Substitutions in a minibinder against a bacterial RidA family protein

The target was a bacterial RidA family protein.

Target sequence: MASTHKVPDILNVVKSSAPYSQVVQHENMLYVSGITGMDYEKGKLAGSDFESQARQAFVNISKILIECGSHMSKVIKTTVFLCDAENFDEMNNLYKEYFPKNPPARSTPIVGLPIDTLHISIECVAYID

Starting binder sequence: STKQKVKIYYFEVPEDATEEDYKKIYDDNGLEHENLESVDFHPDPNDDGTKTLYITIFYRIEQ

Backbone model:
């Protein structure tokens, strides 16, 4: 019998009319759609620069995971979408601050993002015990 | 305006450590911040019978 997934009702995400869920839970696994540097309390990007957006993206992920009963330490995979390879070293330095022990598996592709003011988007997979 | 920040610290603690022990670690290491929004204590068991305590601090700074 196939299991169904659910979409947690989380406070730190503005619900979108676009055809996707920000977070999907199936059994003990969380699948988090790409998170940007949006400051959800202010309704705008945290800044126009890479660092401001990257730091806010990690803040957003941490808040979402905790609200869903998980934690950054329970992240097993990230994909960090960068628009410019020159930001790779800075992204690595920031990444250590947010995954300080036993970091997840990671892919870090250089891509275009569908909104041209975005510098970074981060998706992840985490578990709940 | 202000910007959101998060800091994540970790400490090795004994298996039997309690919430009171976590708060003492928080206090003793001076982790309190001006404009604090929240603190999360997340103990995670290790294979060797100890725990890794993650302390996550959300706060804002003036830019």
């Amino acid at each position: 019998m196939a299991s169904t997934h659910k979409v947690p009702d989380i406070l730190n995400v503005v619900k979108s009319s676009a055809p996707y869920s920000q977070v999907v839970q199936h059994e003990n696994m969380l699948y988090v759609s790409g998170i940007t540097g949006m400051d959800y309390e202010k309704g705008k990007l945290a800044g126009s620069d890479f660092e401001s957006q990257a730091r806010q993206a990690f803040v957003n992920i941490s808040k979402i995971l905790i609200e869903c009963g998980s934690h950054m330490s329970k992240v097993i995979k990230t994909t960090v979408f960068l628009c410019d390879a020159e930001n790779f070293d800075e992204m690595n330095n920031l990444y250590k601050e947010y995954f300080p022990k036993n970091p997840p598996a990671r892919s870090t592709p250089i891509v275009g993002l569908p909104i041209d003011t975005l510098h970074i988007s981060i998706e992840c997979v985490a578990y709940i015990d | 305006s202000t910007k959101q920040k998060v800091k994540i610290y970790y400490f090795e603690v004994p298996e039997d450590a309690t919430e009171e022990d976590y708060k003492k670690i928080y206090d003793d290491n001076g982790l309190e911040h001006e404009n604090l929004e929240s603190v999360d204590f997340h103990p995670d068991p290790n294979d060797d019978g100890t725990k890794t305590l993650y302390i996550t601090i959300f706060y804002r700074i003036e830019q």

All structures and changes in binding were predicted computationally, and none was confirmed by measurement.

1. With glutamate in place of Asp40 and tyrosine in place of Phe58, on the binder's second and third strands, its hold on the target was predicted to loosen. Neither this candidate nor the starting design could be placed reliably on the target, so contacts offered no explanation. The starting design remained the current lead.

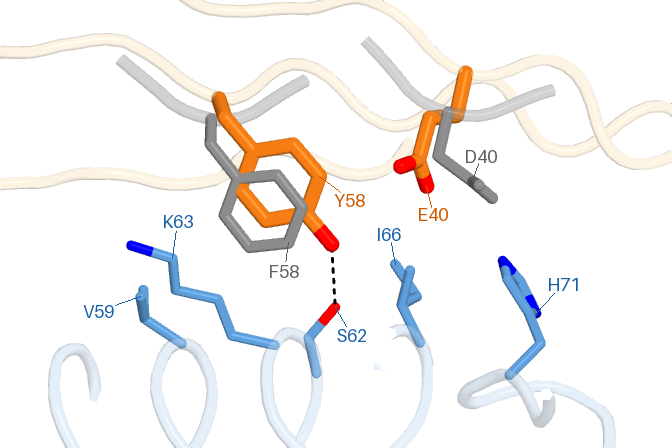
Glu40 and Tyr58 near target Val59, Ser62, Lys63, Ile66 and His71, with old side chains gray, new ones orange and target residues blue. Only one of the repeated predictions is pictured each time, with dashes for its possible hydrogen bonds; some don't hold up in repeat predictions, and the text doesn't count them.

2. With methionine in place of Val6, on the binder's first strand, predicted binding trailed that of the current lead. The binding position remained uncertain, leaving the decline unexplained, and valine was kept.

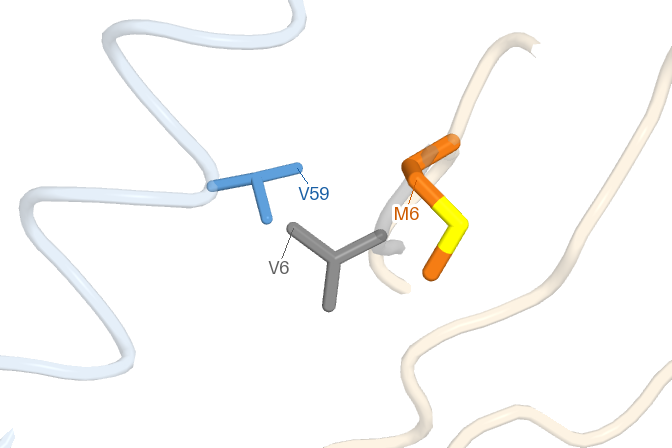
Methionine in place of Val6 near target Val59, with the old binder overlaid on the new pose.

3. Glycine in place of Glu12, also on the first strand, weakened predicted binding and was discarded. Glycine generally favors strands poorly, but there was again no dependable model of the complex in which to seek a cause.

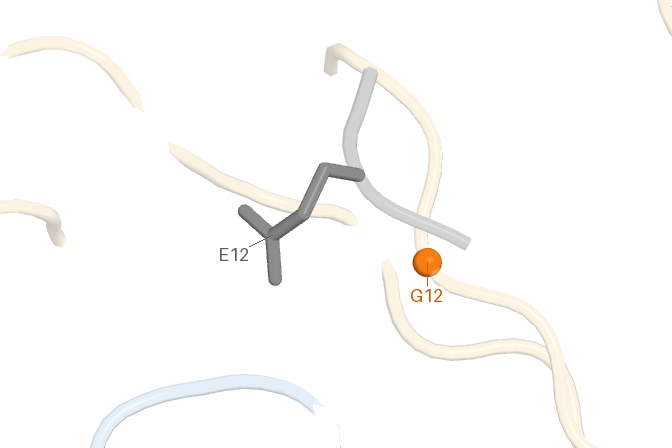
Glycine in place of Glu12, with the old binder overlaid on the new pose and no target residue close enough to draw.

4. Methionine in place of Lys5 was predicted to leave the binder better able to bind. A defined pose emerged, with this first-strand methionine lying against Arg55 in a target helix. Removing a positive charge beside arginine may have relieved repulsion while preserving a long side chain for packing. This candidate became the current lead.

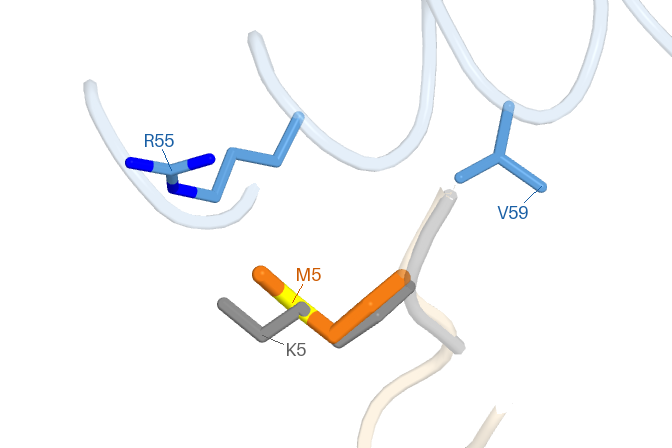
Methionine in place of Lys5, with target Arg55 and Val59.

5. Bearing methionine in place of Val6, now alongside Met5, the binder was predicted to engage the target far more tightly than the current lead. Valine had touched target Val59 and Tyr98, whereas methionine also reached target Phe58 and Ser62. Elsewhere, binder Lys7 gained a salt bridge to target Glu97, and binder Thr56 lost a hydrogen bond to target His71. The longer, flexible side chain probably filled this largely hydrophobic patch better. Since the same substitution had fared worse in candidate 2, its benefit apparently depended on the pose obtained with Met5. Both methionines were carried forward.

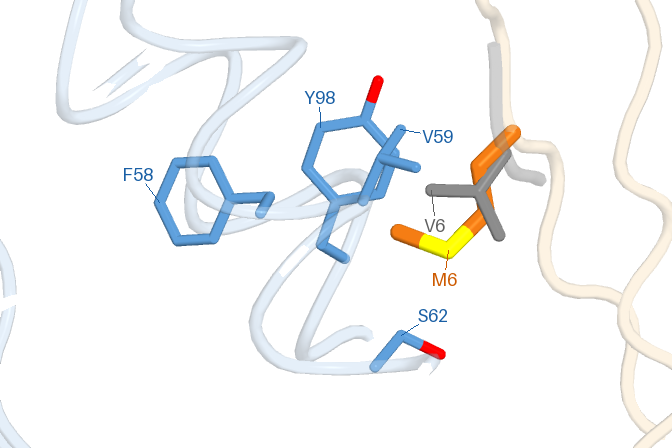
Methionine in place of Val6, with target Phe58, Val59, Ser62 and Tyr98.

6. With tyrosine in place of Lys7, the modelled interface bound worse. The first-strand lysine had formed a salt bridge with target Glu97, which the uncharged ring only grazed. Loss of that charge pairing plausibly contributed, and lysine was retained.

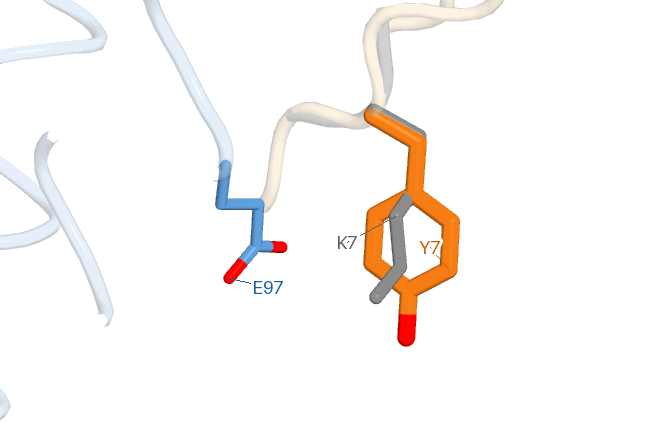
Tyrosine in place of Lys7, with target Glu97.

7. With tyrosine in place of Asp27 and valine in place of Ile61, the predicted hold on the target stayed about the same. These positions, in the binder's helix and third strand respectively, made no lasting contact with the target before or after. The current lead was unchanged.

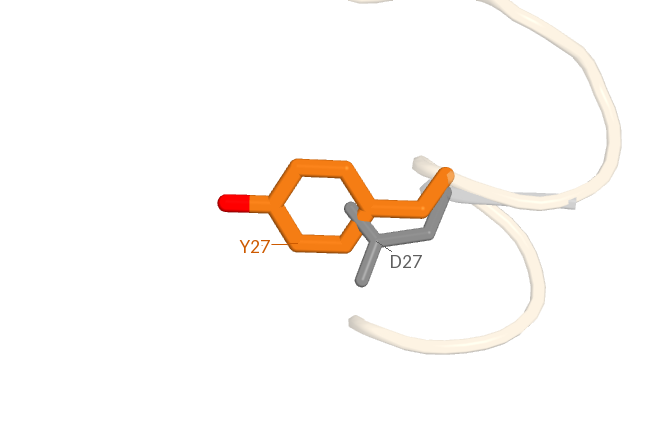
Tyrosine in place of Asp27, with no target residue close enough to draw.

8. With valine in place of Ile61 alone, predicted binding resembled that of the current lead. Both side chains are branched and suit a strand, and neither engaged the target steadily. The substitution was not kept.

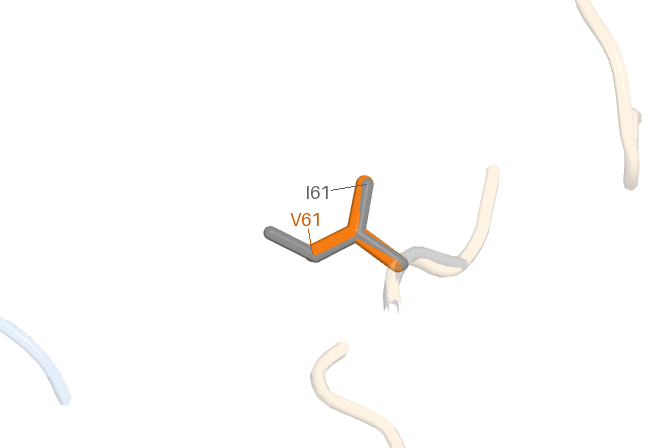
Valine in place of Ile61, with no target residue near enough to show.

9. Tyrosine in place of Asp27 alone had little effect on predicted binding and was not adopted. Exchanging a charge for an aromatic ring presumably mattered little because this helix position lay outside the interface. The paired result in candidate 7 thus did not appear to conceal opposing effects.

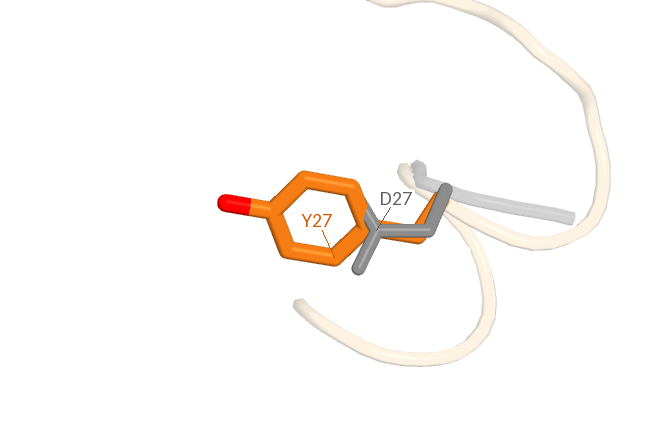
Tyrosine in place of Asp27, with no target residue within drawing range.

10. Phenylalanine in place of Tyr10 with arginine in place of Tyr54 was predicted to leave the binder far less able to bind. In the current lead, Tyr10 on the first strand rested against target Pro100 and Lys101, and Tyr54 on the third against target His71 and Ser73. The candidate had no reliable pose and was discarded. Trading a ring for a positive charge was the more drastic chemical change, but its effect could not be separated from that of removing the Tyr10 hydroxyl.

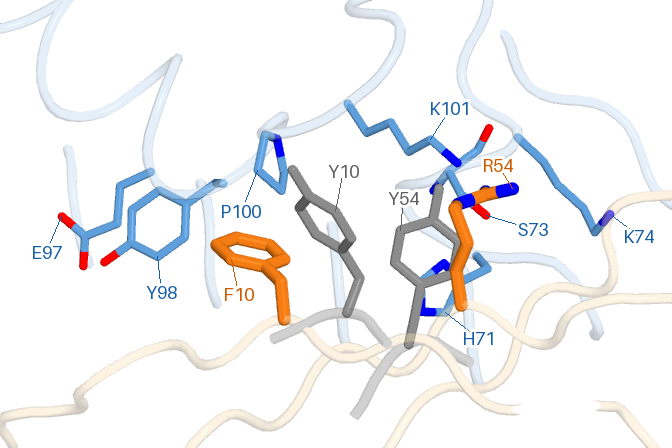
Phe10 and Arg54 overlaid on the earlier pose, with target His71, Ser73, Lys74, Glu97, Tyr98, Pro100 and Lys101.

11. The binder bearing lysine in place of Gln4 was predicted to engage the target about as tightly as the current lead. The first-strand glutamine had hydrogen-bonded to target Gln56 and packed against target Val59. Lysine instead formed salt bridges with Asp39 and Glu41 in a target loop, but also approached the like-charged target Lys63. Gains and losses may have cancelled, and glutamine stayed.

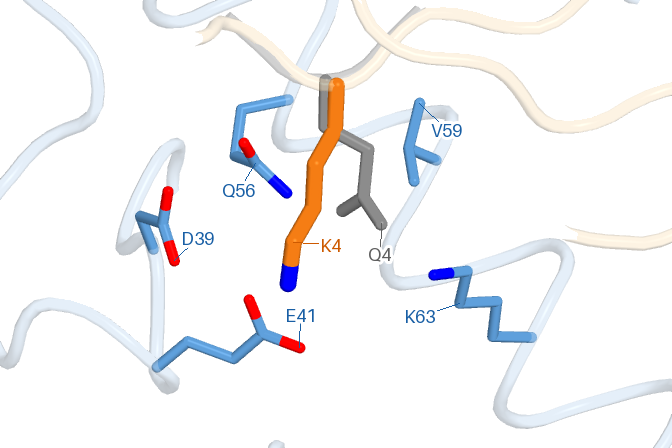
Lysine in place of Gln4, with target Asp39, Glu41, Gln56, Val59 and Lys63.

12. With glycine in place of Asp40 and tyrosine in place of Phe58, the modelled interface bound worse. Both original residues had packed against target Ile66, and neither replacement did. Tyrosine kept the contacts with target Val59, Ser62 and Lys63 and added a hydrogen bond to Ser62. Binder Gln63 gained a hydrogen bond to the backbone of target Ala46, while the binder's Lys7 salt bridge disappeared. The new bonds seemingly did not compensate for the lost contacts, although neither substitution was tested alone. The pair was discarded.

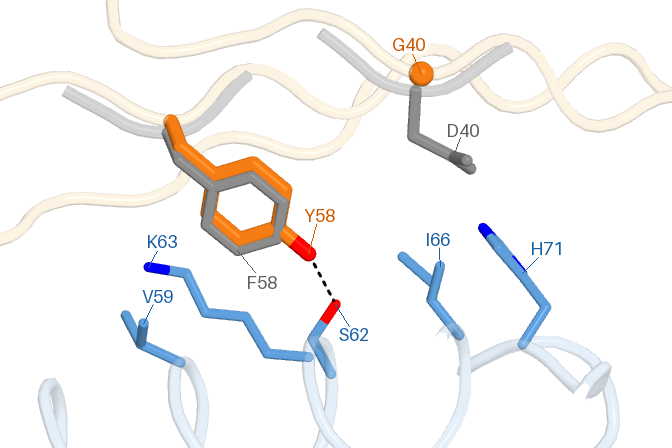
Gly40 and Tyr58, with target Val59, Ser62, Lys63, Ile66 and His71.

13. With glutamine in place of Met6, the binder's hold was predicted to loosen greatly. Glutamine hydrogen-bonded to target Ser62 and still touched target Tyr98, but gave up target Phe58 and Val59. The Lys7 salt bridge and the packing of binder Ile8 against target Met72 were also lost. Because glutamine is similar in length to methionine, the result suggested that this patch required nonpolar character as well as reach. Methionine was retained.

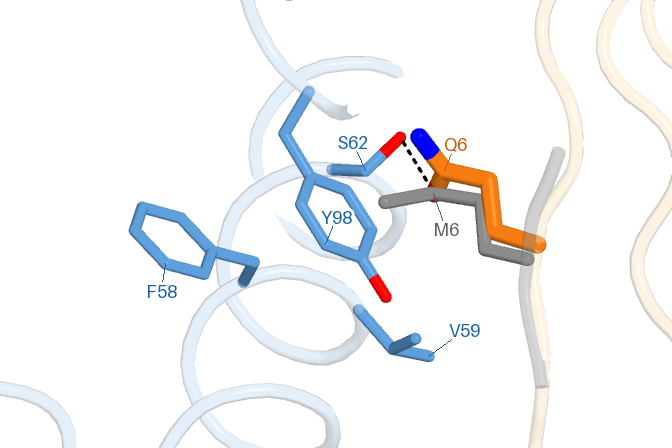
Glutamine in place of Met6, with target Phe58, Val59, Ser62 and Tyr98.

14. With glutamate in place of His33 and alanine in place of Pro43, predicted binding surpassed that of the current lead. Neither position, in a binder loop and the second strand respectively, touched the target steadily before or after, so contacts did not explain the gain. The Lys7 salt bridge was even lost, suggesting that it was dispensable here. Removing proline may have regularized the strand between the interface residues His42 and Asp44, but neither substitution was isolated. Both were carried forward.

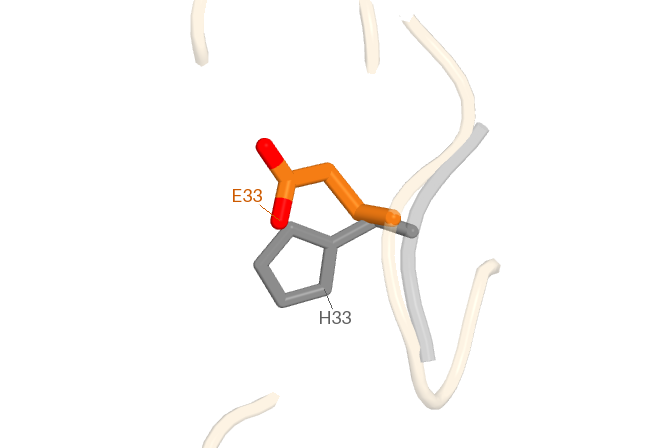
Glutamate in place of His33, with no target residue close enough to draw.

15. Asparagine in place of Gln4 with leucine in place of Phe58 greatly weakened predicted binding. Binder Gln4 had contacted target Gln56 and Val59, while binder Phe58 had covered Val59, Ser62, Lys63 and Ile66 along the same target helix. The candidate could no longer be positioned with confidence and was discarded. Both replacements were smaller and may have fallen short of that helix, though their separate contributions remained unknown.

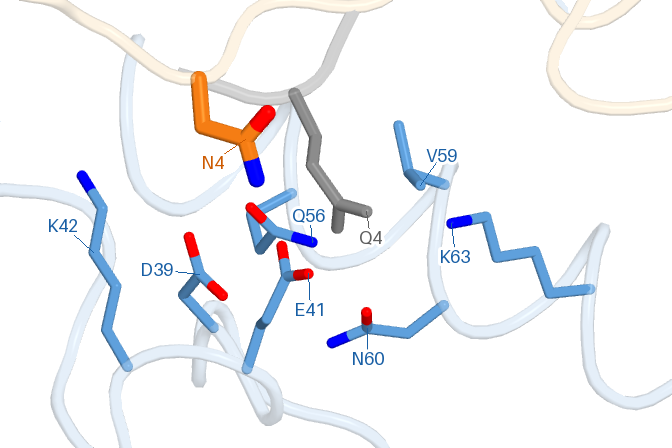
Asparagine in place of Gln4, overlaid on the earlier pose, with target Asp39, Glu41, Lys42, Gln56, Val59, Asn60 and Lys63.

16. Phenylalanine in place of Ile8 with tyrosine in place of His42 was predicted to leave the binder much less able to bind. On the first strand, phenylalanine kept isoleucine's contacts with target Met72 and Tyr98 and added target His71 and Pro100. Binder Met6 also gained a backbone hydrogen bond to target Tyr98. On the second strand, tyrosine still packed against target His71 and Lys74 but lacked histidine's hydrogen bond to target Ser73, and binder Asp44 lost its bond to that serine too. Either larger ring might have displaced this polar network, and neither was kept.

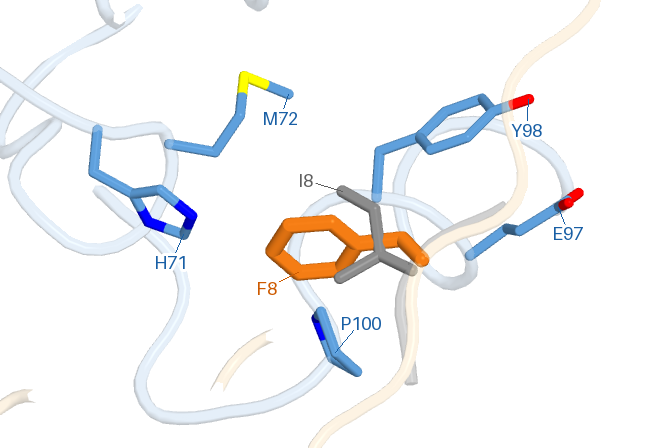
Phenylalanine in place of Ile8, with target His71, Met72, Glu97, Tyr98 and Pro100.

17. The binder bearing valine in place of Met6 was predicted to engage the target far less tightly than the current lead. Valine retained target Val59 and Tyr98 but no longer reached target Phe58 or Ser62. This reversal of candidate 5 supported the inference that, in this pose, a short hydrophobic side chain was insufficient. Methionine was retained.

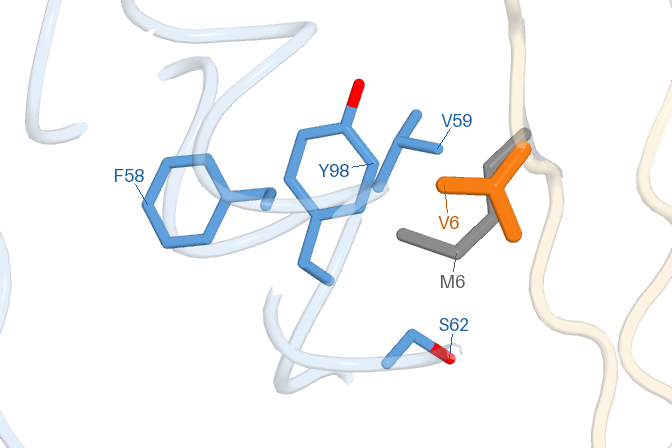
Valine in place of Met6, with target Phe58, Val59, Ser62 and Tyr98.

The best design overall was candidate 14, which carried Met5, Met6, Glu33 and Ala43. It had a confidently modelled interface and was predicted to bind far better than the starting design.

Final binder sequence: STKQMMKIYYFEVPEDATEEDYKKIYDDNGLEEENLESVDFHADPNDDGTKTLYITIFYRIEQ

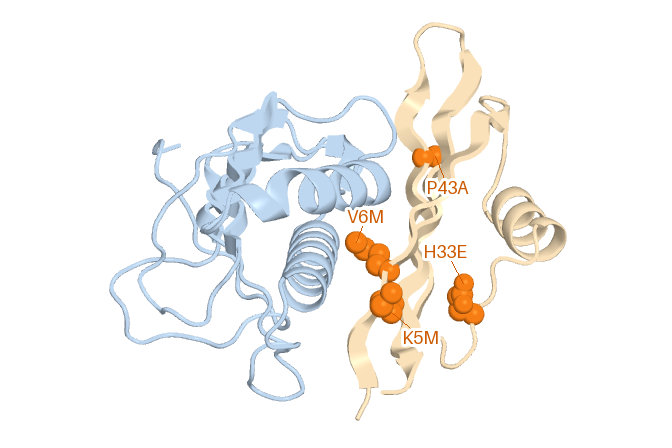
The final complex, with the target pale blue, the binder pale orange and side chains that differ from the start shown as orange spheres.

The predictions favored a binder that laid its three strands against the target's helices and adjoining loops. The clearest preferences were for methionine over lysine at binder position 5, against target Arg55, and then for a long, nonpolar side chain at position 6, spanning target Phe58, Val59, Ser62 and Tyr98. Shortening that side chain or making it polar was strongly disfavored.

Further packing came from aliphatic Ile8 and aromatic Tyr10, Tyr54 and Phe58 of the binder, while its His42 and Asp44 hydrogen-bonded to target Ser73. These positions were changed only in pairs or not at all, so their individual requirements were less certain. Binder position 4 accepted glutamine or lysine, both long and polar, and the substitutions at 27 and 61 made little difference. The predictions favored keeping Glu33 and Ala43 together and Lys7 over tyrosine. They argued against giving up packing on target Ile66 or hydrogen bonds to target Ser73, even in exchange for new contacts elsewhere.